Replacements in a nanobody directed at a DUF6516 protein

The target was a DUF6516 family protein from Thermodesulfobacteriota.

Target sequence: MLIEEYFRHIGQTIEESCSIINSQLVNDKRSLYIGFIEGKLIFLNGSSLRFMEFVNLKAETKRYKYSYHYQDSDDKLVFRYDMAPHHQEVRTFPHHKHTATGDIIESTAPSLAEVLEEIEDFSE

Starting nanobody, numbered sequentially along the chain: EVQLVESGGGLVQAGGSLRLSCAASGFTISTNNMTWYRQAPGKEREWVAAIKSNGSAYYADSVKGRFTISRDNSKNTVYLQMNSLKPEDTAVYYCNVYLNEEGPNSKQYWGQGTQVTVSS

Predicted structure:
């Protein structure tokens, strides 16, 4: 998969979501297989998701860095996924999830589609 | 510069129909997601229907099967056809768009609204 195909896949995932009413995407192709993408998504209920990914698709769909930061309509954190060196106590290090209460818990690296599914569950 | 102007509201008896219009200027509706909201007295504003730039339409559960959102890109106008109206549909109806600004931000624009009153 080329990086431009990956960026199109991200855009298609967003377009197919019924709950997203606005999106801003910025991407930067570094090579055929390496690039950066970030976005801000606004949902029908007023909540928002900010995300970024820095990826190298040649090695395997390996994300060098990512974050997904979801806030409610009052701009309060609901959850965040990211990758950082400071939480070595979780067994999924460096991958972890921040909860609304500030707790750090075990997590695998989610896709954008998986994050969007989790957001849909919160609006139930 | 950016304007949304709703029209077509009025007084109607329960079971009746109305068609709302939202005329847009200062931007192109075909490349943006357009949304109808409503606000009843003493209640929070709630979304009603959305039409995405790709033409797909979505509805709140309370109006599914009764309301239809559509657009005419040549007139830069969005419509809300409201059938089988109920007293609980009484509200001011607003047209809404988020437009992307320079940088990572977007800006939300509202029309002035059109009153719909459904009598029992």
């Amino acid at each position: 998969m080329l990086i431009e195909e990956y960026f199109r896949h991200i855009g298609q995932t967003i377009e197919e979501s019924c709950s997203i009413i606005n999106s801003q995407l910025v991407n930067d192709k570094r090579s055929l297989y390496i690039g950066f993408i970030e976005g801000k998504l606004i949902f029908l209920n007023g909540s928002s998701l900010r995300f970024m990914e820095f990826v190298n698709l040649k090695a395997e769909t390996k994300r060098y860095k990512y974050s997904y930061h979801y806030q409610d309509s009052d701009d309060k954190l609901v959850f965040r996924y990211d990758m950082a060196p400071h939480h070595q106590e979780v067994r999924t290090f460096p991958h972890h999830k921040h909860t609304a209460t500030g707790d750090i818990i075990e997590s695998t690296a989610p896709s954008l589609a998986e994050v969007l599914e989790e957001i849909e569950d919160f609006s139930e | 510069e950016v304007q949304l102007v709703e029209s077509g509201g009025g007084l109607v008896q329960a079971g009746g129909s109305l068609r709302l219009s939202c005329a847009a200027s200062g931007f192109t509706i075909s490349t943006n997601n357009m949304t109808w909201y409503r606000q009843a007295p003493g209640k929070e504003r709630e979304w009603v229907a959305a039409i995405k730039s790709n033409g797909s339409a979505y509805y709140a559960d309370s109006v599914k099967g009764r309301f239809t959102i559509s657009r005419d890109n040549s007139k830069n106008t969005v419509y809300l056809q409201m059938n089988s109206l109920k007293p609980e549909d009484t509200a001011v109806y607003y047209c809404n768009v988020y437009l992307n600004e320079e940088g990572p931000n977007s800006k939300q624009y509202w029309g002035q609204g059109t009153q719909v009153t459904v009598s029992s």

All structures and outcomes were computed, and none was measured by experiment.

The first round made the nanobody replacements Tyr58→Ala, Tyr98→Phe and Ser106→Ala. Tyr58 had rested against target Cys18, Tyr98 had covered target Ile21, Asn22 and Ile42, and Ser106 had hydrogen-bonded to target Asn22. Applied to the starting baseline, the set was predicted to disfavor binding strongly. No reliable pose emerged. Lost packing and lost hydroxyl groups may both have contributed.

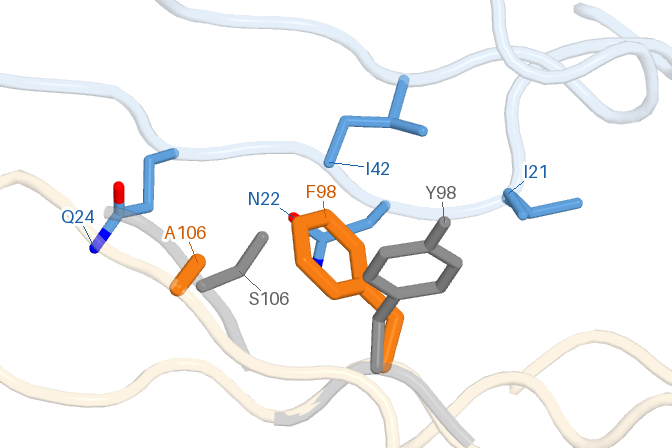
Tyr98→Phe and Ser106→Ala overlaid on the earlier pose, with old side chains gray, new ones orange, and target Ile21, Asn22, Gln24 and Ile42 blue. In every panel, a dashed line is a polar contact in that particular model; a bond that most other predictions lack is treated as absent in the text.

The second round introduced Asn33→Arg in CDR1, where asparagine had lain against target Ile21 and hydrogen-bonded to its backbone. The predicted outcome was a steep decline in binding. The nanobody could not be placed with confidence, perhaps because arginine was too long to reproduce that close backbone contact.

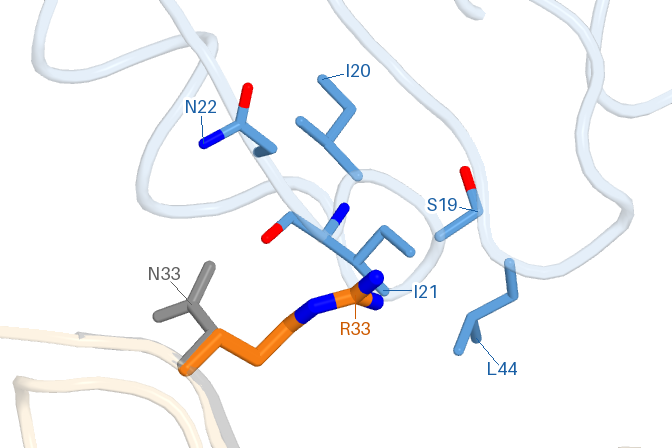
Asn33→Arg overlaid on the earlier pose near target Ile20, Ile21 and Asn22.

The third round combined Asn33→Asp, Tyr58→Leu and Ser106→Lys, at positions that had touched target Ile21, Cys18 and Asn22, respectively. These appeared to leave predicted affinity far lower. No dependable complex was found. Aspartate lacks the hydrogen-bond donor of asparagine's side chain, a possible cause that was not isolated.

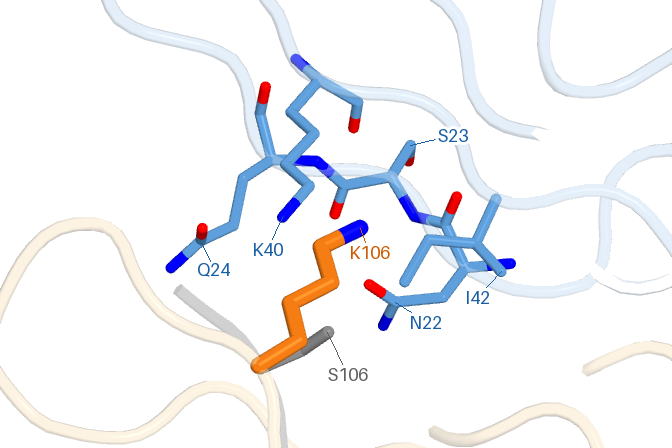
Ser106→Lys overlaid on the earlier pose near target Asn22, Lys40 and Ile42.

Next came Tyr98→Asp and Gly103→Leu in CDR3. The tyrosine had covered target Ile21, Asn22 and Ile42, while the glycine backbone had hydrogen-bonded to target Gln24. The pair yielded a binder expected to grip far less firmly than the baseline. Its position was uncertain. A carboxylate probably suited the isoleucines poorly, and leucine may have restricted the loop.

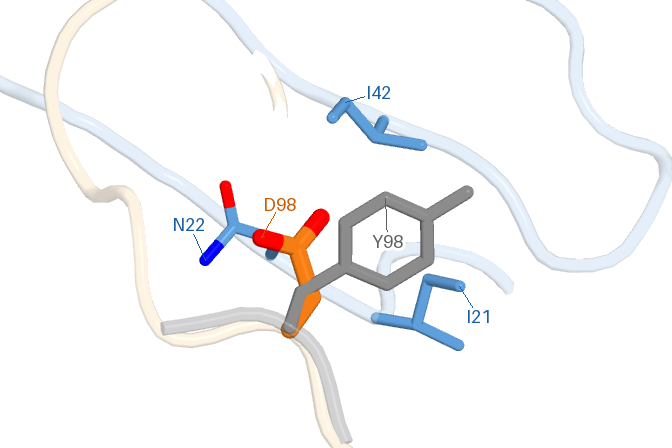
Tyr98→Asp overlaid on the earlier pose beside target Ile21, Asn22 and Ile42.

The fifth round, still working from the starting sequence, made Ser53→Arg in CDR2 and Pro104→Asn in CDR3. The serine had lacked a steady partner, and the proline had only grazed target Gln24. According to the model, the pair enhanced recognition, and it entered the baseline. Arg53 formed a salt bridge with target Glu15, and the Asn104 backbone hydrogen-bonded to target Gln24. Either the charge pairing or the removal of proline, which frees a backbone NH, could have supplied the gain.

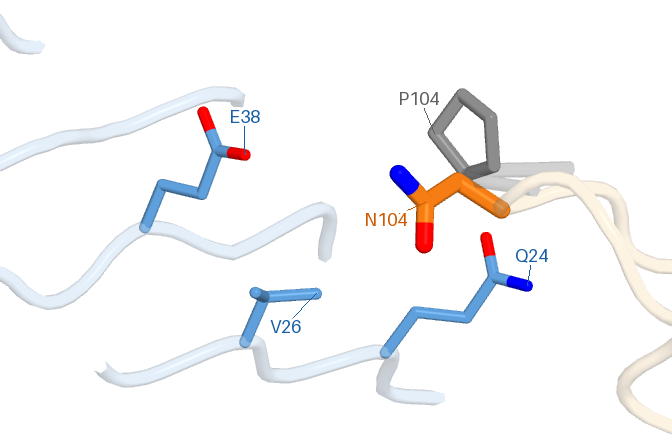
Pro104→Asn beside target Gln24, Val26 and Glu38.

The sixth round tried Lys52→Asp and Asn104→Ala. The lysine had hydrogen-bonded to the backbone of target Glu15, Ser17 and Ile20, and the asparagine's backbone to target Gln24. Following these replacements, the modelled complex showed severely impaired binding and no settled pose. Alanine could in principle have kept a backbone bond, so suspicion fell on aspartate, which cannot donate to carbonyl oxygens as lysine does.

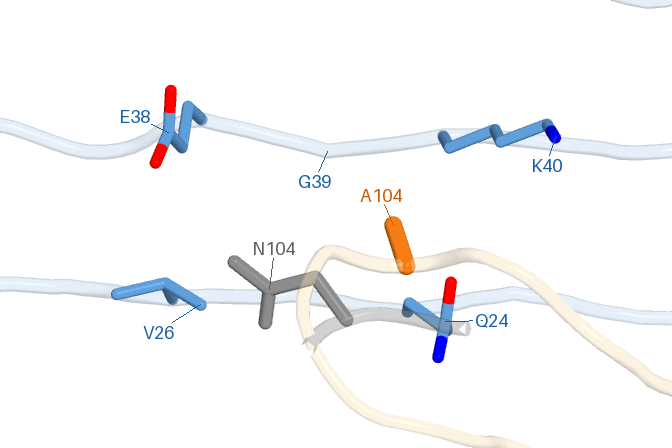
Asn104→Ala overlaid on the earlier pose near target Gln24, Val26 and Glu38.

In the seventh round, Asn100→Val removed an amide that had hydrogen-bonded to target Asn22 and the Ser23 backbone while lying against Gln24. Applied to the baseline, it strongly disfavored predicted binding. No credible pose remained, possibly because a branched, nonpolar side chain fitted this polar stretch of strand badly.

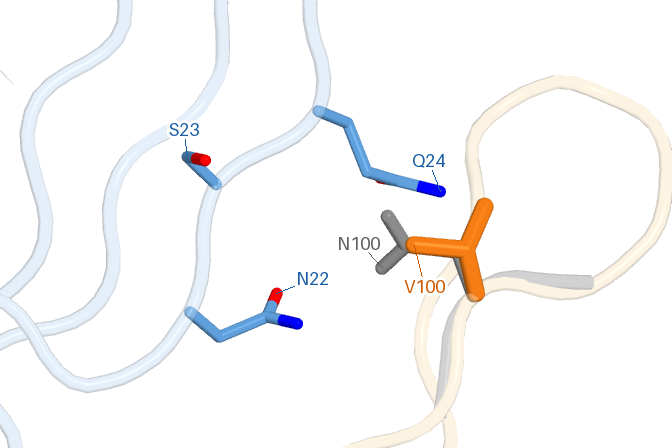
Asn100→Val overlaid on the earlier pose beside target Asn22, Ser23 and Gln24.

The eighth round paired Thr35→Val with Tyr98→Lys. The threonine had brushed target Ile21 and Leu44, near the tyrosine's patch of target Ile21, Asn22 and Ile42. The computed outcome was a large decline, with no trustworthy geometry. A flexible, charged chain was probably a poor substitute for the ring, although valine may have shared the blame.

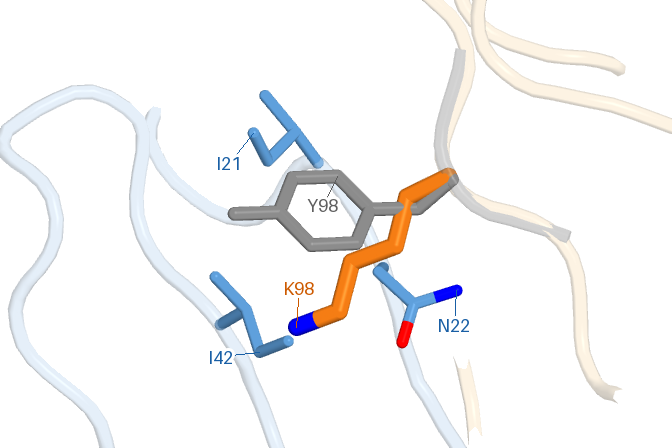
Tyr98→Lys overlaid on the earlier pose beside target Ile21, Asn22 and Ile42.

The ninth round made Arg53→Asn, Asn100→Thr and Asn105→Tyr. The old residues had supplied, respectively, the salt bridge to target Glu15, hydrogen bonds to target Asn22 and Ser23, and a backbone bond to target Gln24. Together the replacements left modelled affinity much lower. New contacts could not be assigned, but loss of the charge pair and branching at position 100 were plausible causes.

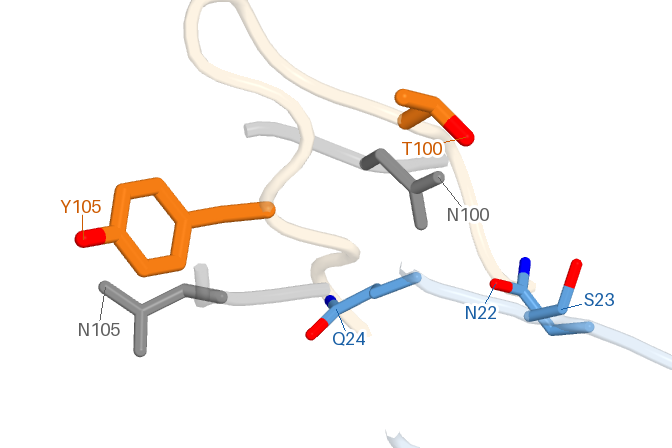
Asn100→Thr and Asn105→Tyr near target Asn22, Ser23 and Gln24.

The tenth round tested Tyr58→Pro alone, where the aromatic ring had leaned on target Cys18. It yielded a binder predicted to hold the target more firmly, which became the baseline. Proline touched both Cys18 and Leu44 of the target. Nearby, binder Lys52 gained packing against target Cys18, and binder Asn54 a hydrogen bond to the target Glu15 backbone. The compact ring may have let CDR2 settle closer.

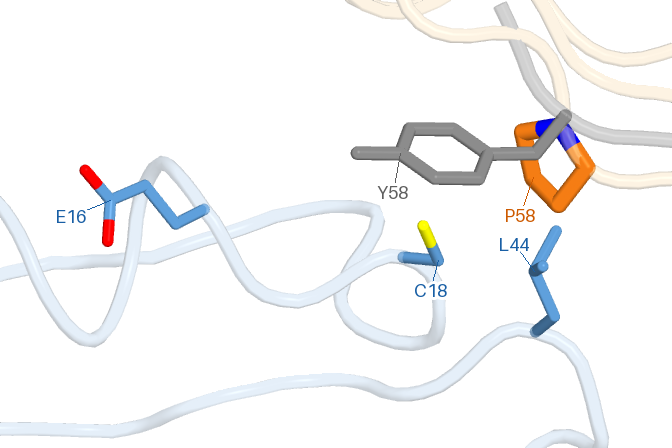
Tyr58→Pro beside target Glu16, Cys18 and Leu44.

In the eleventh round, Ala50→Arg and Ser106→His replaced an alanine that had skimmed target Leu44 and the serine bonded to target Asn22. By the model's account, they greatly impaired recognition. No convincing pose was obtained, suggesting that one or both sites lacked room for a larger residue.

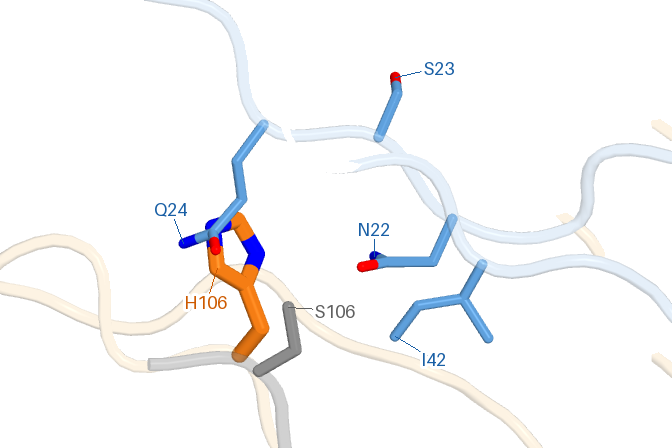
Ser106→His overlaid on the earlier pose near target Asn22, Gln24 and Ile42.

The twelfth round combined Asn100→His, Glu101→Gln and Asn104→Leu. Asn100 had engaged target Asn22, Ser23 and Gln24, whereas the other two by now scarcely reached Gln24. Following these replacements, the complex showed improved predicted binding, and all were carried forward. His100 kept only the packing against target Gln24, and Gln101 had no steady contact. Binder Lys52 and Arg53 also lost some packing. Leu104, however, spread across target Gln24, Leu25, Val26, Glu38, Gly39 and Arg50. Burial of this sheet surface probably outweighed the lost hydrogen bonds, though leucine was not tested alone.

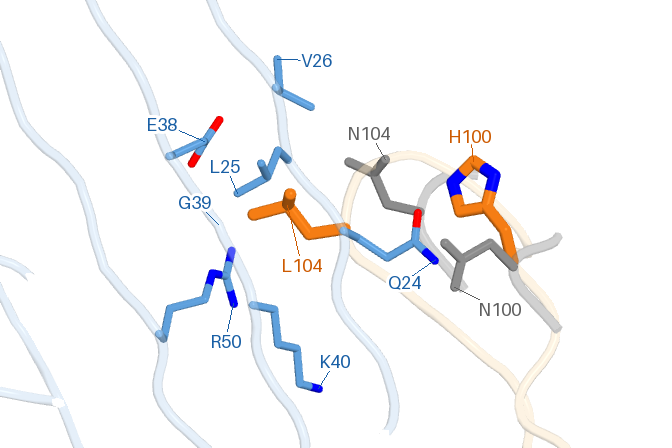
Asn104→Leu and Asn100→His with target Gln24, Leu25, Val26, Glu38 and Arg50.

The thirteenth round made Asn33→Val, at the residue that had both touched target Ile21 and bonded to its backbone. Applied to the baseline, it was predicted to disfavor binding. Valine kept the packing but lost the bond. Binder Tyr37 gained a hydrogen bond to the target Leu44 backbone, but binder Lys52, Asn54 and Pro58 lost contacts with target Ile20, Glu15 and Leu44, respectively. The amide had apparently helped hold CDR2 in register.

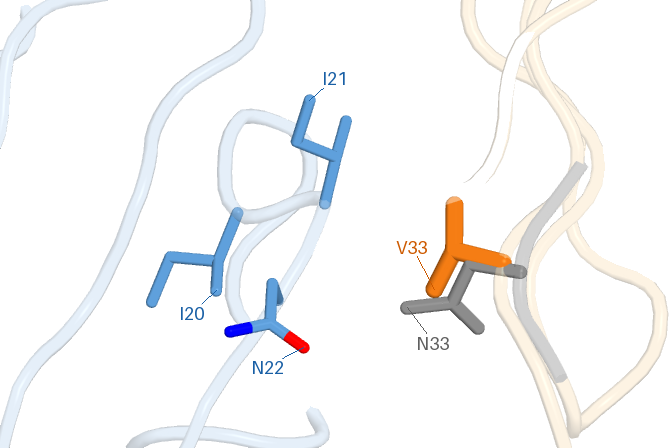
Asn33→Val beside target Ile20, Ile21 and Asn22.

The fourteenth round introduced Pro58→Phe, His100→Asn and Leu104→His. Proline had touched target Cys18 and Leu44, histidine target Gln24, and leucine the sheet around target Val26. The predicted outcome was a sharp decline. Asn100 recovered its hydrogen bonds, and binder Tyr37 and Asn105 gained others. Yet Phe58 reached only target Cys18, His104 only target Val26 and Glu38, and binder Asn54 lost its bond. The added polar contacts seemingly could not repay the lost packing.

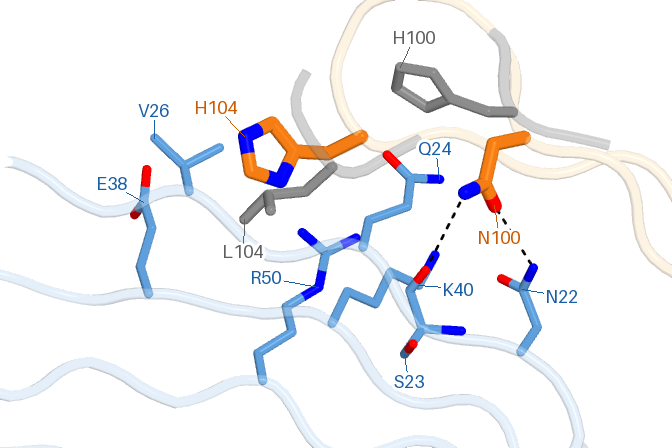
Leu104→His and His100→Asn with target Asn22, Ser23, Gln24, Val26 and Glu38.

The fifteenth round made Asn33→His, Leu104→Met and Ser106→Asp, whose predecessors had contacted the target at Ile21, the Val26 patch and Asn22, respectively. These seemed to leave computed affinity far lower. Without a reliable pose, the contacts could not explain the loss.

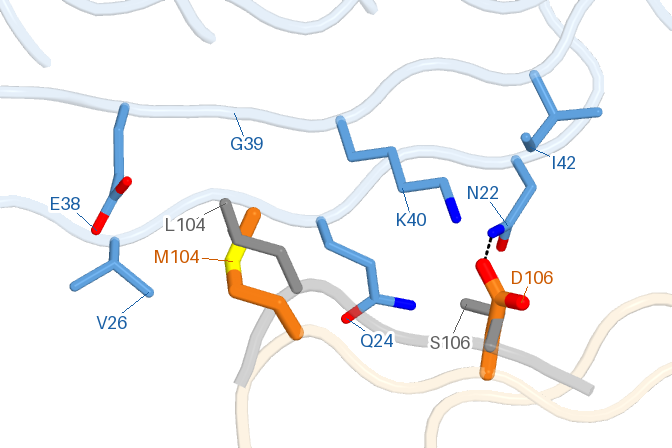
Leu104→Met and Ser106→Asp overlaid on the earlier pose near target Asn22, Val26 and Glu38.

The best design was that of the twelfth round, predicted to bind far better than the start. It carried Ser53→Arg, Tyr58→Pro, Asn100→His, Glu101→Gln and Pro104→Leu.

Final sequence: EVQLVESGGGLVQAGGSLRLSCAASGFTISTNNMTWYRQAPGKEREWVAAIKRNGSAPYADSVKGRFTISRDNSKNTVYLQMNSLKPEDTAVYYCNVYLHQEGLNSKQYWGQGTQVTVSS

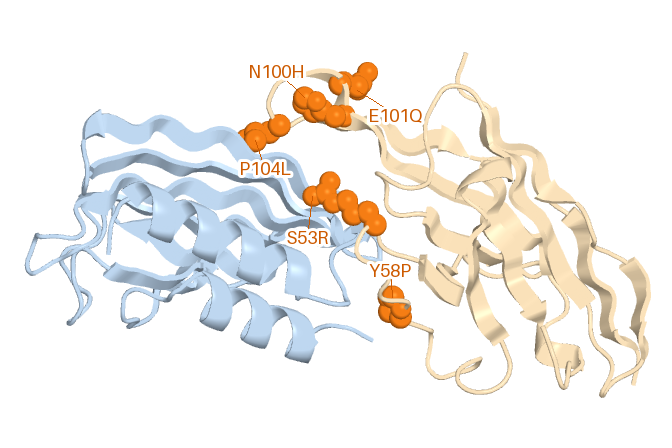
The final complex, with the target pale blue, the binder pale orange and side chains that differ from the start as orange spheres.

The predictions favored a binder that offered hydrogen-bond donors to the target backbone, through Asn33, Lys52 and Asn54, and a positive charge at position 53 opposite target Glu15. Around these they favored close packing: Trp47 and a compact Pro58 at target Leu44, aromatic Tyr98 over target Ile21 and Ile42, and aliphatic Leu104 on the sheet around target Val26. Small, polar Ser106 served target Asn22, and binder position 100 accommodated asparagine or histidine. The clearest things to avoid were replacing Asn33 and placing valine at 100. Charge at 98, charge reversal at 52 and bulk at 50 or 106 were also disfavored, though each was seen only alongside other replacements.